Binder mutations against a ricin B lectin domain-containing protein

The target was a ricin B lectin domain-containing protein from Rhizoctonia solani.

Target sequence: MKNQGSPKDYTYILRYAKEVNGQSCATRAGPDRPIELQPRVPELVDLQGWVVHRRSDDQHYQVLDPTTYSGNQYGLSASCDPGLQESVVLGSKPSEFRFIPEKEKTQYIICLSGPTTGVYKCLDVLNNQLVIQLFPEGHLWDDLPRWYLDPIAGLSVSGSKMY

Starting minibinder sequence: MPPEERPESPEQVLSTFIELQRQYAKLIAALIREGSSREEIEEAADRAIEYAEYLFKRLRRALEEQ

Computed backbone of the complex, before any changes:
Amino acid sequence: MKNQGSPKDYTYILRYAKEVNGQSCATRAGPDRPIELQPRVPELVDLQGWVVHRRSDDQHYQVLDPTTYSGNQYGLSASCDPGLQESVVLGSKPSEFRFIPEKEKTQYIICLSGPTTGVYKCLDVLNNQLVIQLFPEGHLWDDLPRWYLDPIAGLSVSGSKMY
Amino acid sequence: MPPEERPESPEQVLSTFIELQRQYAKLIAALIREGSSREEIEEAADRAIEYAEYLFKRLRRALEEQ
Repeated sequence: MKNQGSPKDYTYILRYAKEVNGQSCATRAGPDRPIELQPRVPELVDLQGWVVHRRSDDQHYQVLDPTTYSGNQYGLSASCDPGLQESVVLGSKPSEFRFIPEKEKTQYIICLSGPTTGVYKCLDVLNNQLVIQLFPEGHLWDDLPRWYLDPIAGLSVSGSKMY
Repeated sequence: MPPEERPESPEQVLSTFIELQRQYAKLIAALIREGSSREEIEEAADRAIEYAEYLFKRLRRALEEQ
């Protein structure tokens, strides 16, 4: 992760790595709506920036919409015990995730935080929408869904132009 | 790199198997109800079978380590 200071200093594009060359960016469709994959185009750029917010314990992260709605912080949200392929929405109770780095790359396996159940609950894609997919621990690690975190180009690392 | 494996009780491995297979049964039932293609249904079933085989190997390992 290239975040070097306060989480609000950086905004990232969240880009699906498993099947696509980098045109598959997590894009907001409105409060409480499923998050969609869309190409990176000027019309959608304001809906594709995400703040990766480190929690106080430094082991867990939230993936947040930088816009606040009446004082509420929205972000990637799933239920705490999601079913297979449950939709990830832009919700007012953002979930906590672990970001598992793949060595020497900016790729991450992004899994819901929580008690170990023998199953990874990973951020994945189905029908161009973000879902939680379930994988048994230790099986076919290279097949787990991976994401890039691309910093917004041309922005200062100080965060004076976060949008 | 896969996370380091830790010894699990046979009961924990069985619990993981039951939960994951239950989820795949629900998915397959929904796919059938929705009229999904044979290929989609078979892919889900094949994945369920693959994970069942893996988890039974883990169960055997857990029994050997008790």

All structures were predicted, and every binding outcome was computed from the modelled interface rather than measured.

Trial 1. The binder mutation Q23E gave a decline in predicted affinity from the starting design, which was the initial baseline. In the first helix, binder Gln23 had lain against target Leu84 and Leu134 and hydrogen-bonded to the Leu84 backbone. With Glu23 the binder could not be placed reliably, so the cost of exchanging the amide for a charged carboxylate could not be traced to a particular contact.

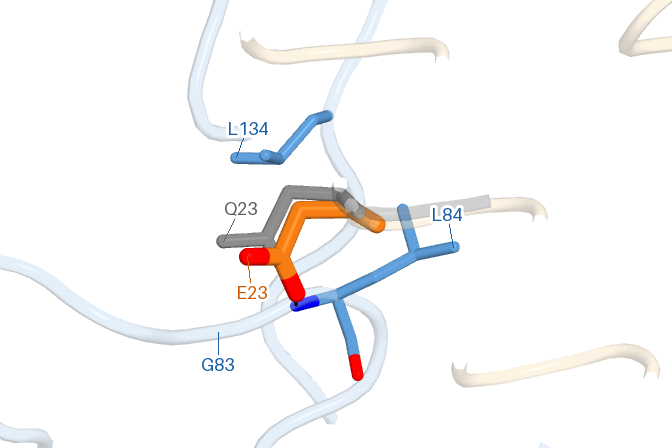
Q23E, with the old side chain in gray, the new one in orange, and target Gly83, Leu84 and Leu134 in blue. Dashes in these pictures mark polar contacts in a single prediction; the description keeps to bonds found in a majority of the models.

Trial 2. Together, M1W and T16H reduced predicted binding. Binder Met1 had only grazed target Glu102, Lys103 and Trp141, while Thr16, in the binder's first helix, had rested on target Gly118. The variant had no dependable bound model. A histidine ring may have been too bulky so near the target backbone, but the two mutations were not separated.

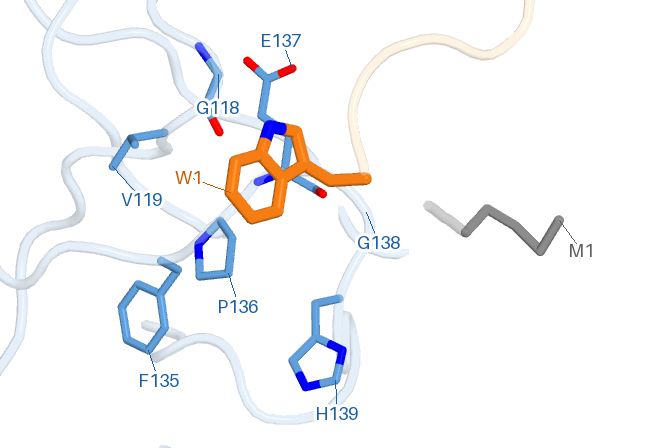
M1W, with the variant laid onto the earlier design's pose, and target Gly118, Val119 and Phe135 to His139.

Trial 3. Combining Q23E with A30R seemed to help predicted binding greatly, and both were carried into a new baseline. Binder Glu23 kept the hydrogen bond to the backbone of target Leu84 and packed against target Gly83 and Leu134, while binder Glu19 gained contact with target Val119. Farther along the binder's first helix, Ala30 had made no lasting contact, and Arg30 merely brushed target Gln85. Since Q23E alone had been unfavorable, A30R made the difference in this background, although so slight a contact did not explain the size of the gain.

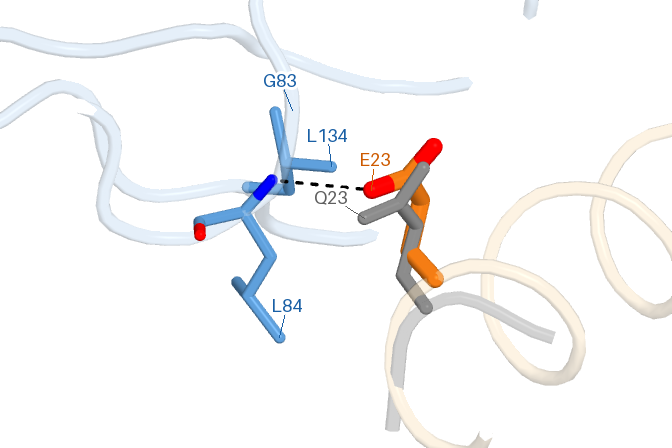
Q23E beside target Gly83, Leu84 and Leu134.

Trial 4. The variant with P2F and E23T was predicted to bind far less tightly than the baseline. In the binder's N-terminal loop, Pro2 had rested on target Trp141, whereas Phe2 met target Glu137 and Gly138. Binder Thr23 retained target Leu134 but lost Gly83 and the hydrogen bond to Leu84. The whole binder shifted, and new contacts with target Leu126 and Leu134 apparently did not offset further losses at Trp141, Val119 and Leu84. Neither mutation could be blamed individually.

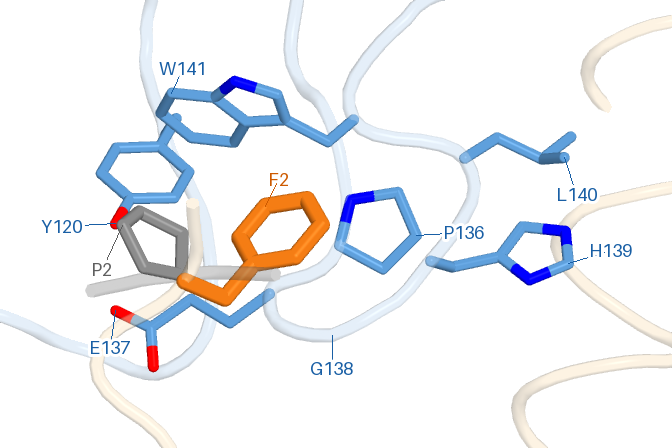
P2F with target Tyr120 and the stretch from Pro136 to Trp141.

Trial 5. With E50D and L55K, predicted affinity fell far below the baseline. In the binder's second helix, Glu50 had hydrogen-bonded to target His139, and Leu55 had packed against target Pro136. No reliable complex emerged for the variant. The shorter aspartate may have failed to reach the histidine, the lysine may have brought charge into a nonpolar contact, or both.

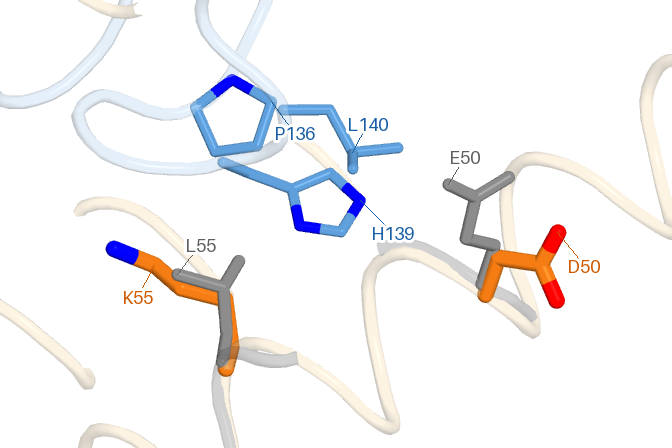
L55K and E50D, with the variant laid onto the earlier design's pose, and target Pro136, His139 and Leu140.

Trial 6. E19F left predicted binding essentially as it was and was not retained. Binder Glu19, in the first helix, had touched target Val119 and formed a salt bridge with target Lys121. The phenylalanine gave up that bridge and lay against target Val119 and Leu134, suggesting a roughly even trade of an ionic interaction for nonpolar packing.

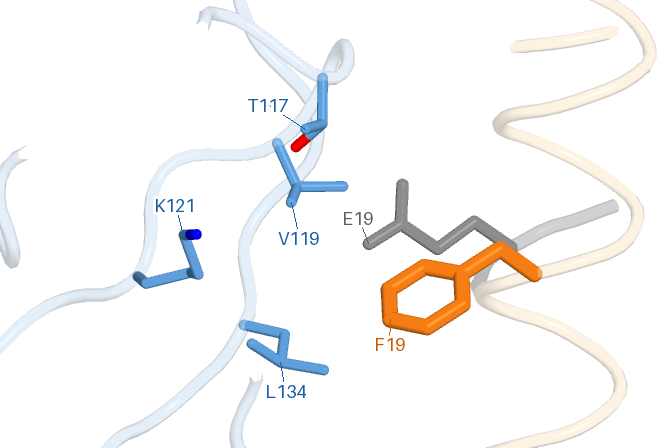
E19F among target Thr117, Val119, Lys121 and Leu134.

Trial 7. The Y51H change seemed to hurt predicted binding severely. From the second helix, binder Tyr51 had packed against target Pro136 and His139, but the histidine variant could not be positioned with confidence. A smaller, more polar ring probably covered these two target rings less well.

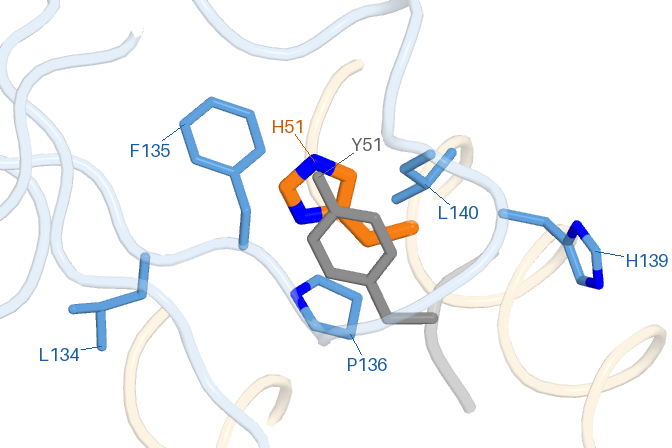
Y51H with target Leu134, Phe135, Pro136, His139 and Leu140.

Trial 8. The variant carrying P2E and P3E was expected to bind less tightly than the baseline. Both binder prolines had lain against target Trp141, whereas neither glutamate held a persistent contact, and binder Glu19 also lost its packing with target Val119. Proline rings often sit well on aromatic faces, and flexible, charged side chains were probably poor substitutes, though the share of each mutation was unresolved.

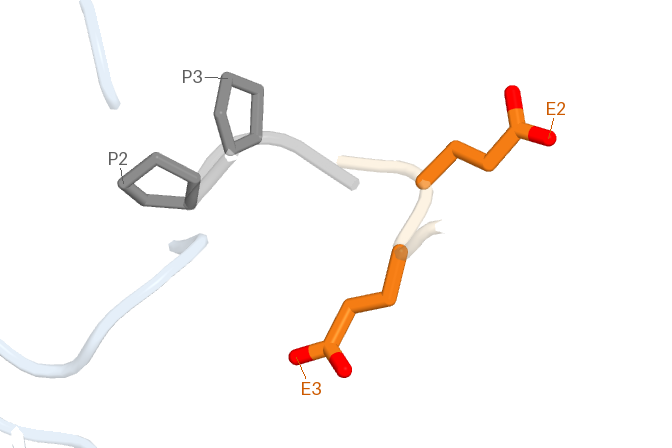
P2E and P3E, with the old binder laid onto the new pose.

Trial 9. L20M brought a decline in computed affinity from the baseline. Binder Leu20, in the first helix, had contacted a hydrophobic patch formed by target Val119, Leu134 and Pro136. Methionine kept the first two but exchanged Pro136 for target Phe135. Because both side chains were nonpolar, the branched shape and lower flexibility of leucine may have accounted for the preference.

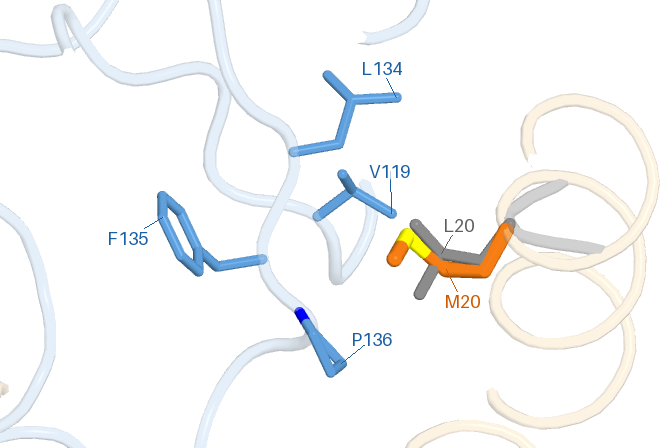
L20M against target Val119, Leu134, Phe135 and Pro136.

Trial 10. E23D sharply reduced modelled binding. Binder Glu23 had touched target Gly83 and Leu134 and hydrogen-bonded to the backbone of target Leu84, whereas the aspartate variant had no trustworthy placement. The charge was unchanged, which suggested that the reach supplied by one extra methylene group mattered here.

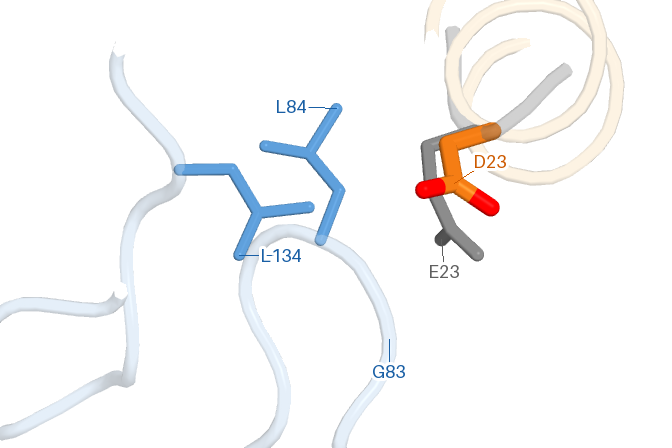
E23D, with the variant laid onto the earlier design's pose, and target Gly83, Leu84 and Leu134.

Trial 11. The L55F change appeared to do substantial harm to predicted binding. Binder Leu55 had rested on target Pro136, and with phenylalanine the bound arrangement became uncertain. Hydrophobicity alone was apparently insufficient, perhaps because the larger, rigid ring crowded the proline or the binder's own helices.

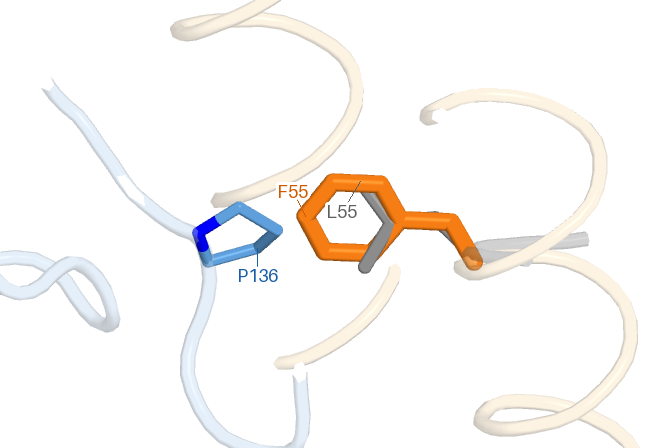
L55F next to target Pro136.

Trial 12. The E23I variant was predicted to bind much more weakly than the baseline, and it yielded no reliable bound structure. Isoleucine offered no side-chain hydrogen bond to target Leu84 and less reach toward target Gly83 and Leu134. Taken with the aspartate and threonine variants, this suggested a preference for a long polar side chain at binder position 23.

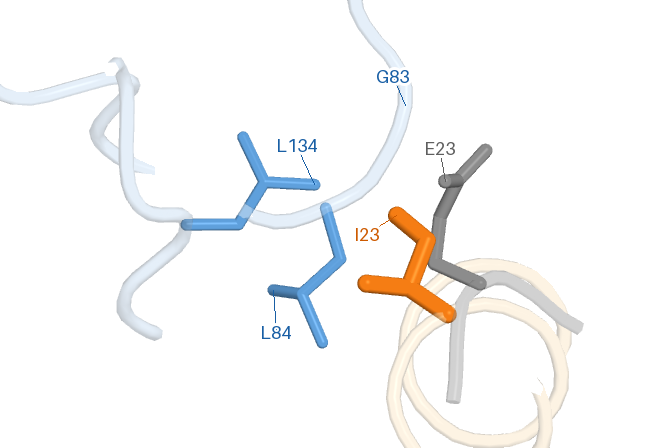
E23I beside target Gly83, Leu84 and Leu134.

Trial 13. E8L improved predicted affinity over the baseline and was carried forward. Binder Glu8, in the N-terminal loop, had held no stable contact, and Leu8 only skimmed target Gly118, but binder Arg6 gained packing against target Glu137. In the starting design, binder Glu8 had lain close to that same acidic residue. Removing a like charge may therefore have let the loop settle nearer the target.

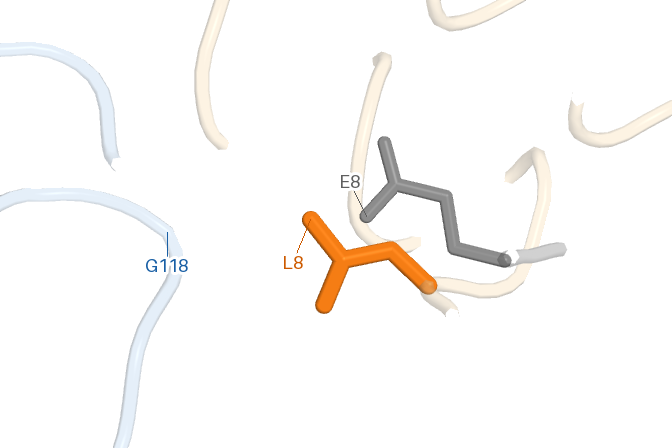
E8L near target Gly118.

Trial 14. P3M left computed binding about where it was, and the baseline was kept. Binder Pro3 had contacted target Trp141, while the longer methionine also reached target Ile100 and Tyr120. Binder Pro2, however, lost its own contact with the tryptophan, which may have cancelled the benefit of the added packing.

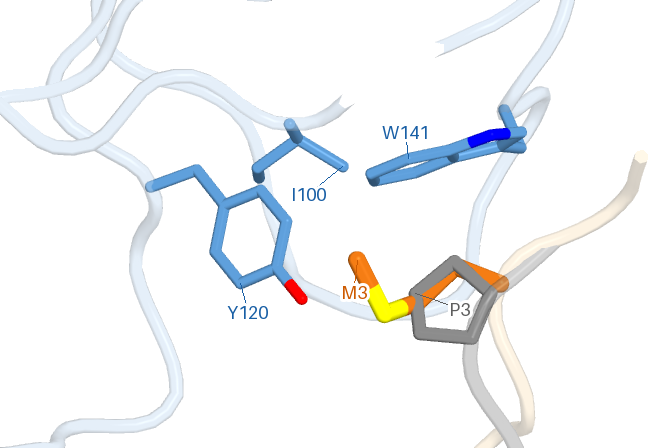
P3M with target Ile100, Tyr120 and Trp141.

Trial 15. The T16V change seemed to help predicted binding and entered the baseline. Binder Thr16 had packed against target Gly118, and Val16 extended this contact to target Val119. Replacing a hydroxyl with a methyl group preserved the compact, branched shape and probably suited the nonpolar neighbor better. The gain came despite lost packing of binder Arg6, Leu20 and Leu55 against target Glu137, Val119 and Pro136, respectively.

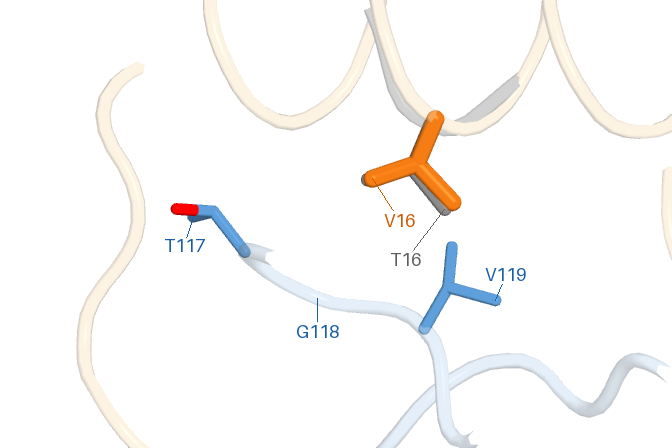
T16V against target Thr117, Gly118 and Val119.

Trial 16. The variant with P3V and Y54N was modelled as binding far less tightly than the baseline. Binder Pro3 had rested on target Trp141. Binder Tyr54, in the second helix, had covered target Pro136, Gly138 and His139 and hydrogen-bonded to the backbone of target Glu137 and Gly138. The variant could not be placed with certainty. Loss of the tyrosine's broad contact was a plausible cause, but neither mutation was tested alone.

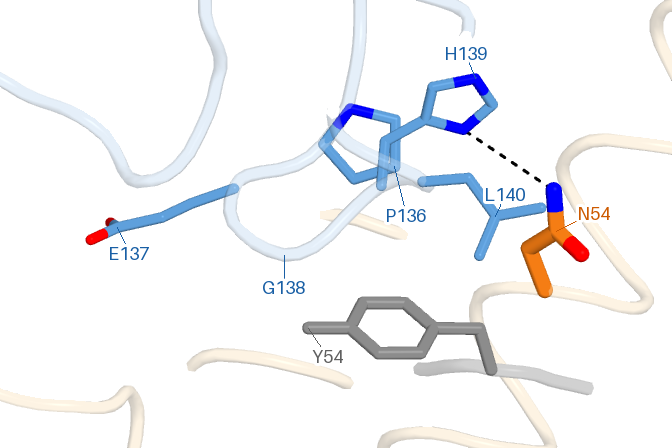
Y54N with the target segment from Pro136 to Leu140.

Trial 17. L27A produced a large decline in predicted affinity from the baseline. In the first helix, binder Leu27 had spanned target Leu84 and Gln85, whereas alanine touched only Leu84. A lone methyl group presumably left much of this target loop uncovered.

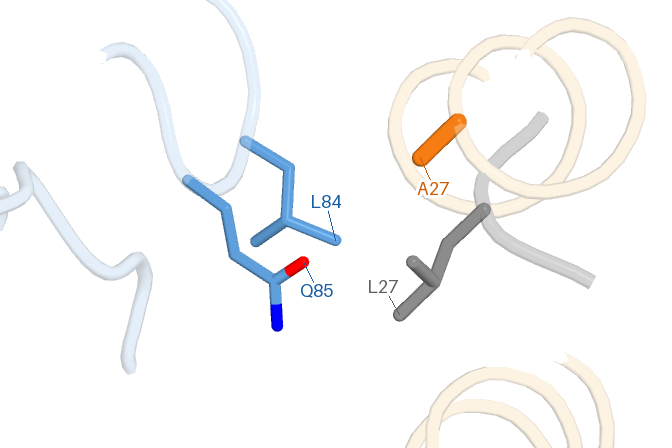
L27A beside target Leu84 and Gln85.

Trial 18. Y51I greatly reduced predicted binding. Binder Tyr51 had contacted both target Pro136 and His139, but isoleucine reached only the proline. Elsewhere, binder Leu20 regained target Val119, while binder Glu19 lost its salt bridge to target Lys121. Together with Y51H, this suggested that neither a small polar ring nor an aliphatic side chain could replace the large aromatic one.

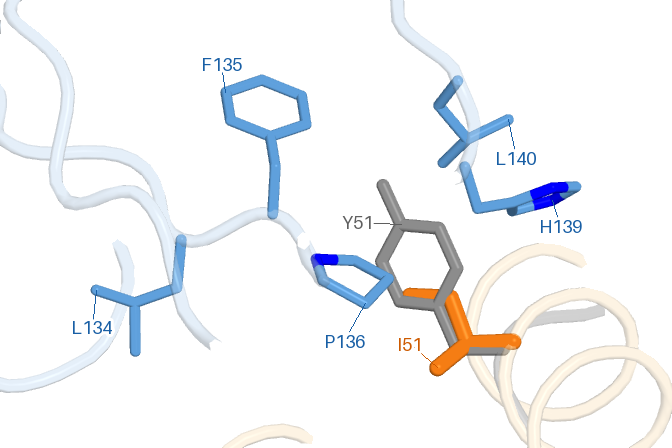
Y51I with target Leu134, Phe135, Pro136, His139 and Leu140.

The best design overall was that of trial 15, which carried E8L, T16V, Q23E and A30R. Its interface was modelled with confidence, and it was predicted to bind far better than the starting design.

Final minibinder sequence: MPPEERPLSPEQVLSVFIELQREYAKLIARLIREGSSREEIEEAADRAIEYAEYLFKRLRRALEEQ

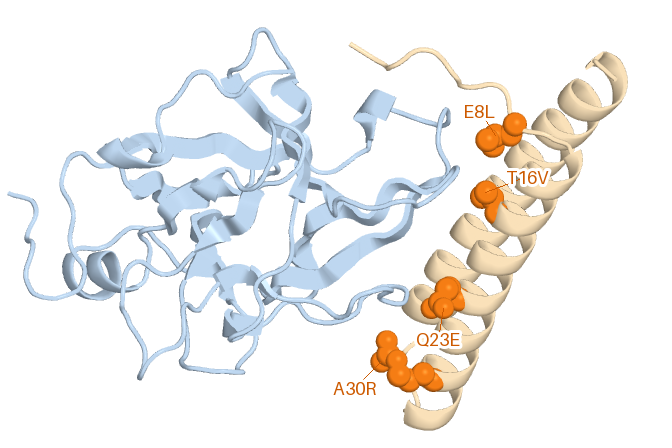
The whole final complex, with the target in pale blue, the binder in pale orange, and side chains that differ from the start as orange spheres.

Overall, the predictions favored a binder that covered the target segment from Leu134 to His139 with closely fitting nonpolar and aromatic groups. On the binder, these were Leu20, Tyr51 and probably Tyr54, accompanied by hydrogen bonds from binder Glu50 to target His139 and from binder Arg58 to the backbone of target Glu137. At the target loop from Gly83 to Gln85, they favored binder Leu27 and the long, polar Glu23, the latter in the company of Arg30. Toward the binder's N-terminus, they preferred a compact nonpolar valine at position 16, leucine over glutamate at position 8, and nonpolar residues such as Pro2 and Pro3 against target Trp141. Binder position 19 accepted either a salt bridge or aromatic packing, and position 3 tolerated methionine.

The binder changes to avoid, according to the predictions, were shorter side chains at positions 23 and 27, smaller replacements for Tyr51, methionine at position 20, phenylalanine at position 55, and a pair of acidic residues in place of the N-terminal prolines. At the central positions, length and shape appeared to matter even when charge or hydrophobicity was preserved.